# A Minibinder Against Galactoside O-Acetyltransferase

## The starting design and its site

The starting design is a helical minibinder of 90 residues that lies across strands and loops of its target, galactoside O-acetyltransferase. Every structure and every effect on binding described here comes from a computational prediction, not from measurement.

Target sequence: MHTLRIIFKKIIKMIAPSFPMNKLRILLLRLCGYNIGDKVYIGERIMIIDELSDKNNLFIGDRVAIAPCVILITSSQPNFSKLRECNKVENGPIQIKNDAWIGAGSIIFPNVTVGEGAIVGAGSVVKKDVAPYTVVVGVPAKKVSEVVMT

Starting binder sequence: MSLEEKIEKFHKNPKGKERMKQAGVAMKVARGFLLENGKFPTEEEFIKFFKENYPEVAKNYSEEELKNMYQYYLHLQWSGPDAALDKILS

This is the structural model for those sequences.
């Protein structure tokens, strides 16, 4: 059972990012065991960097939009970086709360919560939690504004 | 200019603060369109959707301001942090 789940997840993770229909892309990602809410958009070429044996490592709320080419890192691999400033391996879930939007090409680090209604600007590297209803941009991402809702 | 310097300049600029607020609204409108239609909006689709679904907010903006808000969304969504801040600060 454990080995079958790992093989199944590996296969599904390979095909889901390239699938052109959003509804099917999300269905496939749910079959991988990721917790994904209702009315969600997840763009093409999403990359989820985790261990295949990981469980309960990604939580996406309702009405979340994730643009194409976003990288979600819940388990950083030593071989992914050619520059090692720190040898600490980071593991932990990513939580993207309701109504958040992640801009194209952004990278979200382990143990990050993107707060409700938050906006991550394109090309940002998010290493820390993002407060609800804020706009963050940059490498590393920093707050530039609050979002006025209503 | 570094990103940190642009952010500091932005926080000290009243027009920059208002434009980023507009950018945040634009992102919410565009997200609504995306979630409802499964595709990213054109300018015309964005403005129509904004007026139809958020009329009490849209009435506060001129047509030129609505077009600028679409550009702020585009840069936040696609262009990355330097280009987005440059557009908003221009």
């Amino acid at each position: 059972m454990h080995t079958l789940r790992i093989i199944f997840k590996k296969i599904i993770k390979m095909i889901a990012p390239s699938f052109p229909m959003n509804k099917l892309r999300i269905l496939l990602l749910r079959l991988c065991g990721y917790n994904i809410g209702d009315k969600v958009y997840i763009g093409e070429r999403i990359m989820i960097i985790d261990e295949l044996s990981d469980k309960n490592n990604l939580f996406i709320g309702d009405r979340v939009a994730i643009a194409p080419c976003v990288i979600l890192i819940t388990s950083s691999q030593p071989n992914f970086s050619k520059l090692r400033e720190c040898n600490k391996v980071e593991n932990g879930p990513i939580q993207i709360k309701n109504d958040a939007w992640i801009g194209a090409g952004s990278i979200i680090f382990p143990n990050v919560t993107v707060g409700e209604g938050a906006i991550v600007g394109a090309g940002s590297v998010v290493k820390k939690d993002v407060a609800p209803y804020t706009v963050v941009v940059g490498v590393p991402a920093k707050k530039v504004s609050e979002v006025v809702m209503t | 200019m570094s990103l940190e310097e642009k952010i500091e300049k932005f926080h000290k600029n009243p027009k920059g603060k208002e434009r980023m607020k507009q950018a945040g609204v634009a992102m919410k409108v565009a997200r609504g369109f995306l979630l409802e239609n499964g595709k990213f909006p054109t300018e015309e689709e964005f403005i129509k959707f904004f007026k139809e679904n958020y009329p009490e907010v849209a009435k506060n903006y001129s047509e030129e301001e609505l077009k600028n808000m679409y550009q702020y969304y585009l840069h936040l969504q696609w262009s990355g942090p330097d280009a987005a801040l440059d557009k908003i600060l221009s």

Helix 1 of the binder rests against target Gly138, Lys142 and Val144. Helix 2 stretches from the target's C-terminal tail, past Ile119 and Trp101, to the loop residues Tyr41 and Arg63, and along the way binder Arg31 forms a salt bridge with target Asp99. Helix 5 also meets target Trp101, and the backbones of its Leu76 and Gln77 hydrogen-bond to those of target Ala122 and Ala104. In helix 6, binder Pro81 sits against target Val137 and Gly138.

Each mutant is made from the best design so far, called the current lead, and is compared with it. All swaps are in the binder.

## The surface around target Val144

The first swap, Leu85→His in helix 6, is predicted to be severely damaging. Leucine only grazes target Val137 and Val144, yet with histidine the binder can no longer be placed reliably on the target, so there are no new contacts to examine. One possibility is that leucine supports the binder's own fold in a way that a polar ring cannot. The starting design remains the current lead.

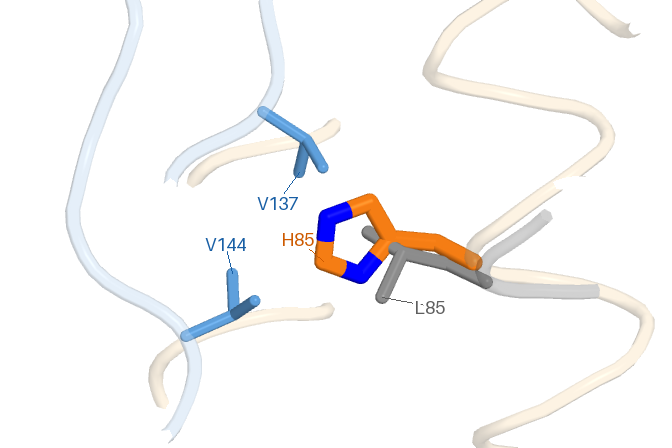
Leu85→His beside target Val137 and Val144, with the old side chain in gray, the new one in orange and target residues in blue. Dashes in these pictures mark polar contacts in a single prediction; the text follows the consensus of the predictions, so the two can differ.

With Ile7→Tyr in helix 1, computed binding is essentially unchanged. Isoleucine lies against target Val144, whereas the longer tyrosine reaches Val137 and Lys142 and hydrogen-bonds to the backbone of Val137 and Gly138. The new bonds may simply offset the lost hydrophobic contact and the cost of taking a hydroxyl group out of water. Ile7 stays.

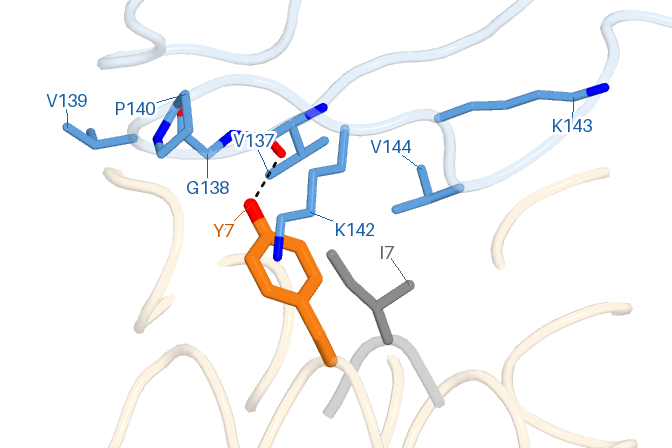
Ile7→Tyr with the target segment from Val137 to Val144.

## The target's tail and the Asp99 loop

Lys21→Ala, in helix 2, is predicted to be tolerated, with no real gain or loss. The lysine leans on target Val148, while alanine makes no consistent contact with the target. This suggests that the contact with Val148 contributes little. The swap is not carried forward.

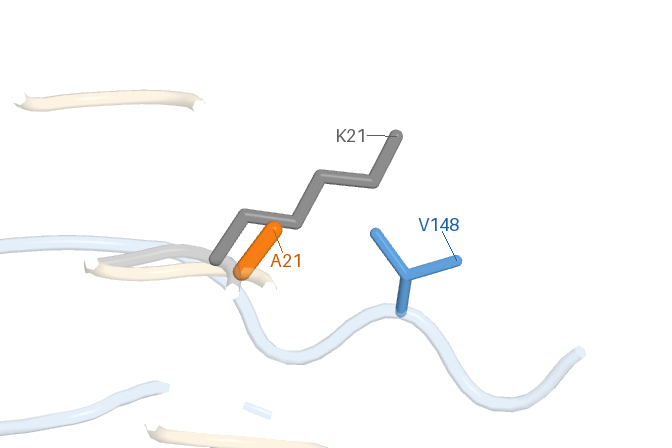
Lys21→Ala near target Val148.

Farther along helix 2, Lys28→Gln is expected to help. Lysine touches only target Met149. Glutamine keeps that contact, adds one with Ile119 and forms hydrogen bonds to the backbone of Asp99 and Gly117. Elsewhere, binder Val57 comes to rest against target Thr150. A neutral amide can both donate and accept hydrogen bonds and is easier to bury than a charged amine, which probably suits this mixture of exposed backbone and hydrophobic side chains. The Gln28 mutant becomes the current lead.

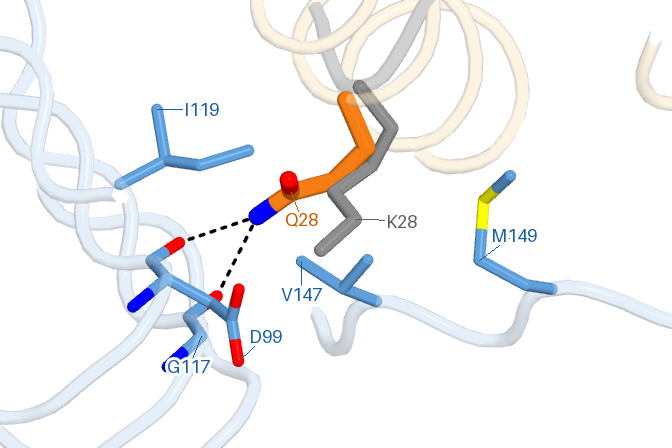
Lys28→Gln among target Asp99, Gly117, Ile119 and Met149.

Asn60→Lys, in helix 4, leaves computed binding about where it was. Asparagine scarcely reaches target Thr150, and lysine extends far enough to hydrogen-bond to its backbone. A bond between a flexible side chain and the very end of the target chain is likely to face strong competition from water, which may explain why it earns nothing. The lead keeps Asn60.

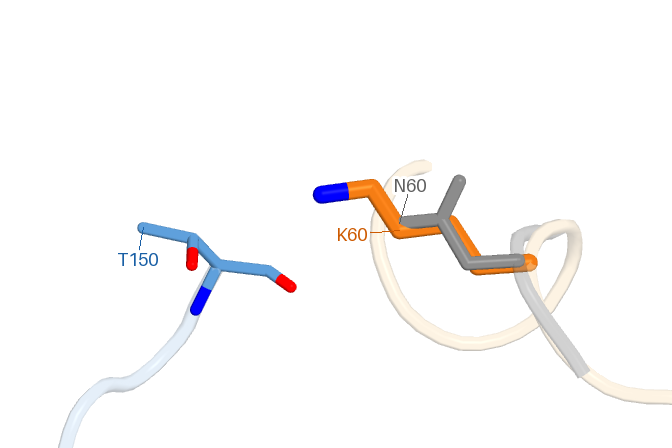
Asn60→Lys next to target Thr150.

Computed binding goes down sharply with Arg31→Ala in helix 2. In the current lead, this arginine forms the salt bridge with target Asp99, hydrogen-bonds to the backbone of Arg63 and Asp99, and lies along Ala65 and Trp101. Alanine retains only the Trp101 contact. Binder Gln28 also loses its hydrogen bonds to the target backbone, although it picks up a contact with Val147. The arginine therefore appears both to grip the target and to hold its neighbor on the helix in position, and it is retained.

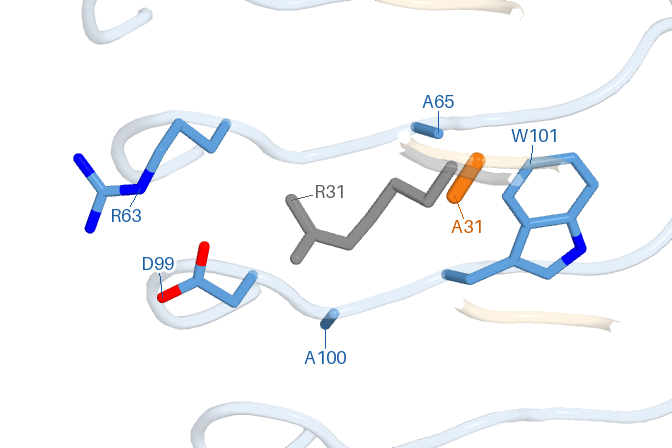
Arg31→Ala with target Arg63, Ala65, Asp99 and Trp101.

## The rim at target Lys142

The helix 1 swap Glu4→His is predicted to be neutral. Glutamate makes a salt bridge with target Lys142, and histidine has no lasting contact in its place. The contrast with position 31 is useful: a salt bridge that stands alone seems dispensable, whereas one embedded among hydrogen bonds and hydrophobic contacts may be part of an anchor. Glu4 stays in the lead.

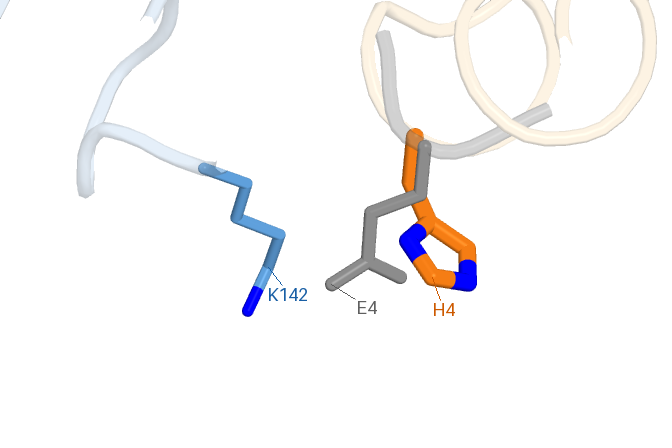
Glu4→His opposite target Lys142.

## The patch around target Tyr41 and Trp101

Phe40→Leu, in the loop after helix 2, is expected to hurt. Phenylalanine sits against target Tyr41. Leucine touches target Trp101 instead, and binder Leu34 loses its own contact with that tryptophan. Both side chains are hydrophobic, so the difference probably lies in shape, with the larger, flat ring better able to reach the tyrosine. The lead keeps Phe40.

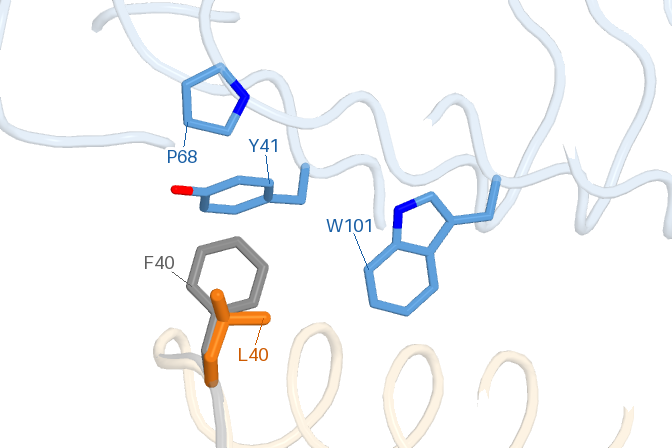
Phe40→Leu with target Tyr41, Pro68 and Trp101.

In helix 5, Gln77→Ile lowers computed binding. The local contacts do not explain this, since either residue touches target Trp101 and makes the backbone hydrogen bond with Ala104. The losses appear on helix 2, where binder Gln28 gives up its hydrogen bonds and binder Leu34 parts from target Trp101. Isoleucine branches close to the backbone and may shift the way the helices sit around the tryptophan. The swap is dropped.

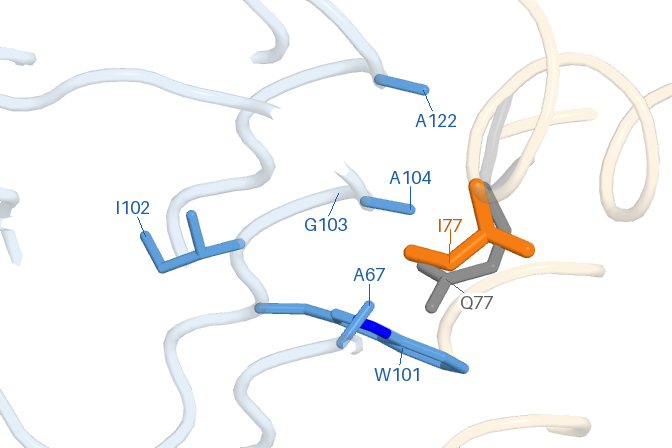
Gln77→Ile among target Ala67, Trp101, Ala104 and Ala122.

Arg31→Phe is predicted to be highly damaging. The ring makes broad contact with target Arg63, Val64, Ala65, Asp99 and Trp101, but it can supply neither the salt bridge nor the hydrogen bonds of arginine. The bonds from binder Gln28 disappear again, and binder Ile7 leaves target Val144. Since a large side chain fares badly here just as a small one does, filling the space seems no substitute for arginine's polar chemistry. Arg31 remains.

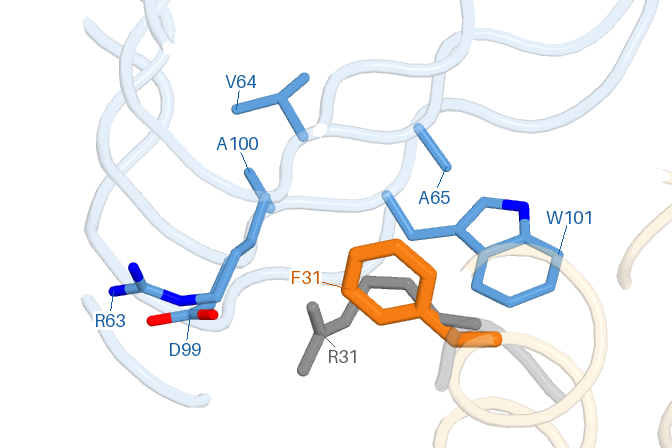
Arg31→Phe with target Arg63, Val64, Ala65, Asp99 and Trp101.

One residue earlier, Ala30→Met sends computed binding steeply down. Alanine just brushes target Trp101, and the methionine mutant yields no dependable model of the complex. A light contact need not mean that there is room to spare, and the longer side chain may crowd either the tryptophan or the binder's own helices. The lead keeps Ala30.

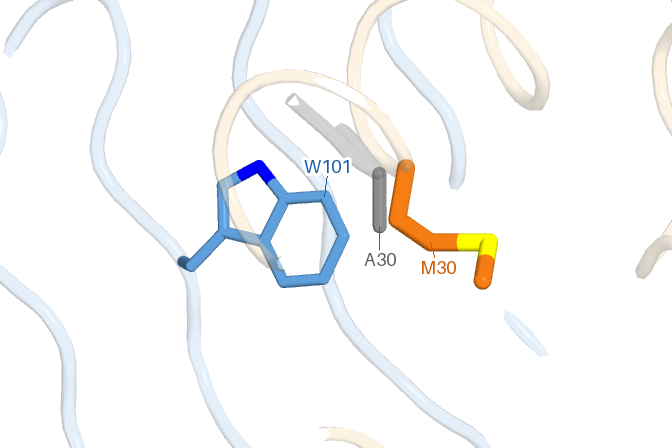
Ala30→Met beside target Trp101.

Leu35→Phe, also in helix 2, is expected to hurt badly. Leucine nestles among target Val40, Tyr41 and Arg63. Phenylalanine still meets Tyr41 and Arg63 but trades Val40 for Ala65. Farther back on the helix, binder Val25 loses target Met149 and binder Gln28 loses its hydrogen bonds. The rigid ring plausibly fits this spot poorly enough to displace the helix, and the mutant is set aside.

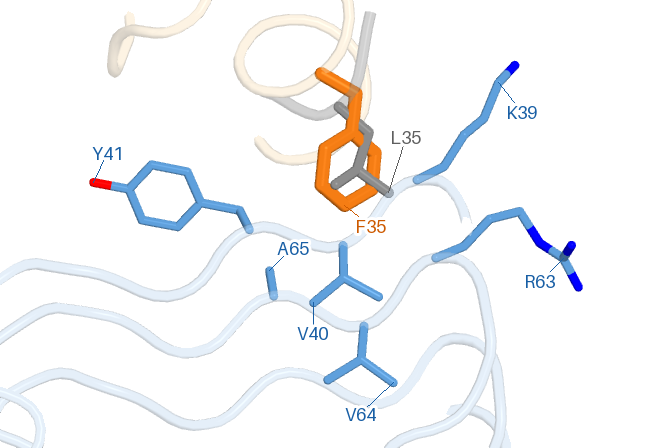
Leu35→Phe among target Val40, Tyr41, Arg63 and Ala65.

## Helices 1 and 2 against target Val144 and Trp101

Phe10→Leu, in helix 1, is predicted to be advantageous. In the current lead the phenylalanine makes only a glancing contact with target Val144, whereas leucine settles against it. The smaller, more adaptable side chain probably matches the valine's surface better. The same exchange is unfavorable at position 40, a reminder that the value of a swap depends on its surroundings. This mutant, carrying Leu10 and Gln28, becomes the current lead.

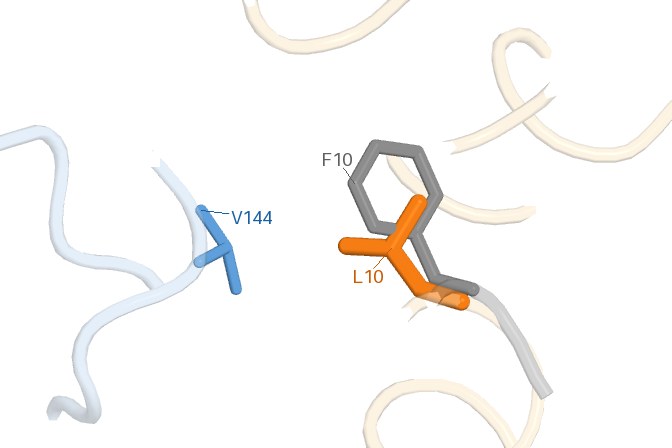
Phe10→Leu next to target Val144.

With Arg31→Ile, computed binding falls a long way. Isoleucine preserves the hydrophobic contacts with target Ala65 and Trp101 but loses the salt bridge to Asp99 and the bonds to the target backbone. Binder Gln28 once more loses its hydrogen bonds, and binder Val25 separates from target Met149. New contacts with target Val135 and Val147 do not make up the difference. Alanine, phenylalanine and isoleucine all point to a need for the charged, hydrogen-bonding tip of arginine, which stays.

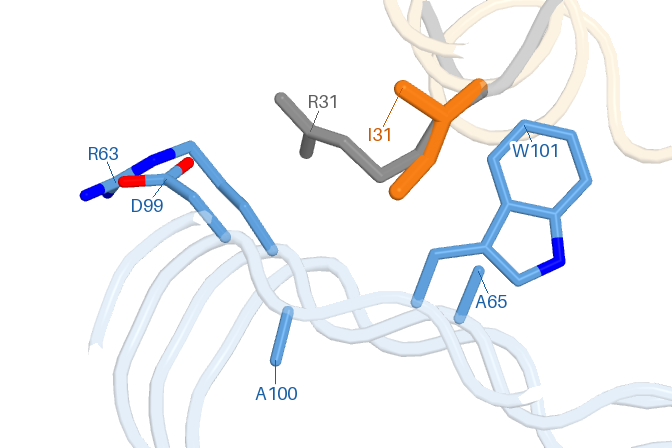
Arg31→Ile with target Arg63, Ala65, Asp99 and Trp101.

Met27→Gly, in helix 2, raises computed binding. Methionine lies against target Trp101 and Ile119, which glycine hardly reaches, so the gains come from other residues. Binder Leu76 now meets target Gly121, and binder Glu36 forms a salt bridge with target Lys39. Binder Gln77 exchanges a hydrogen bond to target Trp101 for one to the backbone of Val120.

Glycine usually destabilizes a helix, but here removing the side chain may let helices 2 and 5 seat more closely on the target. The swap joins Leu10 and Gln28 in the new current lead.

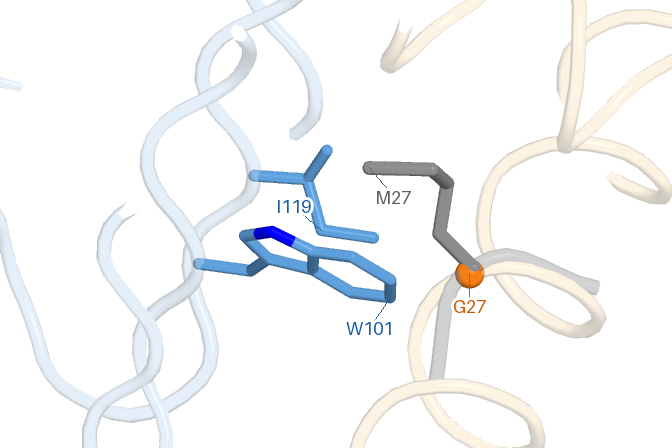
Met27→Gly beside target Trp101 and Ile119.

## The target loops beneath helices 2 and 6

The Leu35→His mutant is predicted to bind less well. Histidine keeps the contact with target Arg63 but loses leucine's contacts with Val40 and Tyr41. Binder Arg31 leaves target Ala65 and ends up near the like charge of target Arg63. The salt bridge from binder Glu36 also goes, as does the contact of binder Gln28 with target Ile119. Taken with the phenylalanine result, this suggests that the site prefers a branched aliphatic side chain to a flat ring, polar or not. Leu35 is retained.

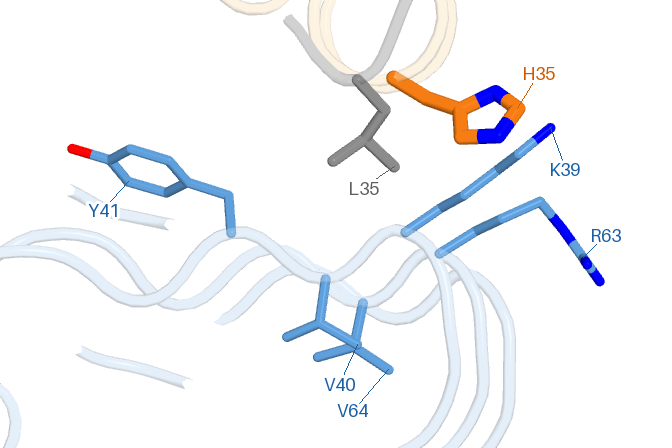
Leu35→His among target Lys39, Val40, Tyr41 and Arg63.

Gly27→Trp is expected to hurt greatly. Where glycine makes almost no contact, tryptophan spreads over target Trp101, Ile119, Val120 and Gly121. Other contacts appear with target Val135 and Pro68, and binder Gln77 regains its hydrogen bond to Trp101. However, binder Gln28 loses both its bond to target Asp99 and its contact with Ile119, and the salt bridge from binder Glu36 breaks. The indole probably acts as a wedge, touching more of the target while disturbing its neighbors, which agrees with the advantage of glycine over methionine. Gly27 stays.

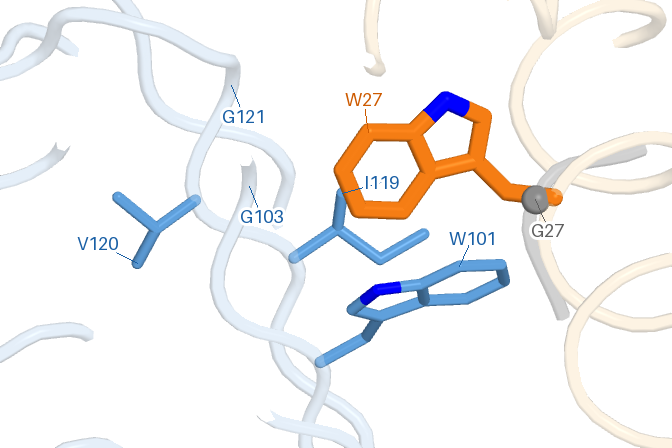
Gly27→Trp with target Trp101, Ile119, Val120 and Gly121.

In helix 6, Pro81→Asp brings a large drop in computed binding. Proline rests against target Gly123 and Gly138, and aspartate keeps only Gly138. In the adjoining helix 5, binder Gln77 loses its bond to target Val120 and binder Trp78 loses target Ala67. Binder Gln28 also parts from target Ile119. These glycines offer a carboxylate no countercharge, and the rigid proline ring may additionally help to position helix 5. The swap is not kept.

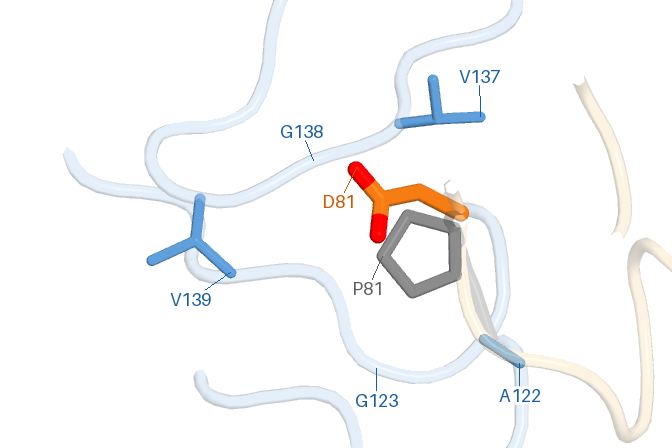
Pro81→Asp near target Gly123, Val137 and Gly138.

Ala30→Leu, in helix 2, is predicted to be strongly damaging. Both residues touch target Trp101, so the visible changes lie elsewhere. Binder Tyr73 gains a hydrogen bond to that tryptophan and binder Pro81 reaches target Val137, but binder Gln28, Glu36 and Phe40 lose their respective contacts with target Ile119, Lys39 and Tyr41. As with methionine, the likely cause is too much bulk in a space suited to a methyl group. The lead keeps Ala30.

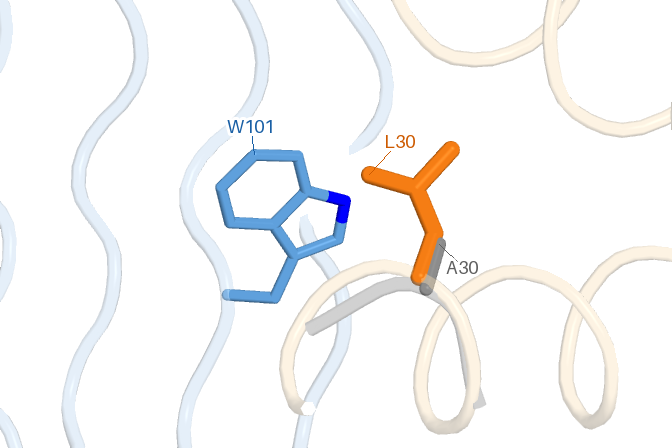
Ala30→Leu beside target Trp101.

## The interface as a whole

The best design of the series carries Phe10→Leu, Met27→Gly and Lys28→Gln. Its predicted binding is far better than that of the starting design, and its interface is modelled with confidence.

Final binder sequence: MSLEEKIEKLHKNPKGKERMKQAGVAGQVARGFLLENGKFPTEEEFIKFFKENYPEVAKNYSEEELKNMYQYYLHLQWSGPDAALDKILS

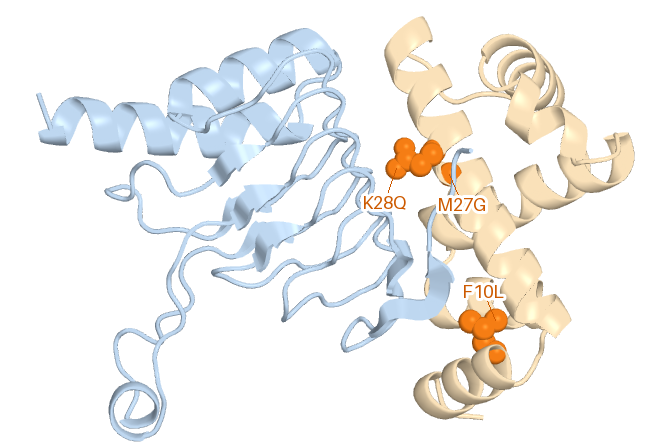
The final complex, with the target in pale blue, the binder in pale orange and the side chains that differ from the starting design as orange spheres.

The predictions favor a binder anchored by polar side chains on helix 2. Arginine at position 31 pairs with target Asp99 and bonds to the nearby backbone, while glutamine at position 28 bonds to the backbone of target Asp99 and Gly117. Many of the unfavorable swaps disturb this glutamine from a distance. Beside the anchor, where the binder passes over target Trp101, the preference is for very small residues, with glycine at 27 and alanine at 30.

Around this center, the predictions favor hydrophobic side chains of a particular shape: leucine at 10 against target Val144, leucine at 35 against Val40 and Tyr41, phenylalanine at 40 against Tyr41, and proline at 81 against Gly123 and Gly138. Binder Gln77 and Leu85 are also worth keeping, although the reasons are less clear. Binder positions 4, 7, 21 and 60 tolerate the swaps tried but gain nothing from them.

The changes to avoid are a nonpolar residue at 31, added bulk at 27 or 30, a ring at 35, aspartate at 81 and histidine at 85. Against this target, extra contact is predicted to be a poor trade whenever it unseats the polar anchor on helix 2.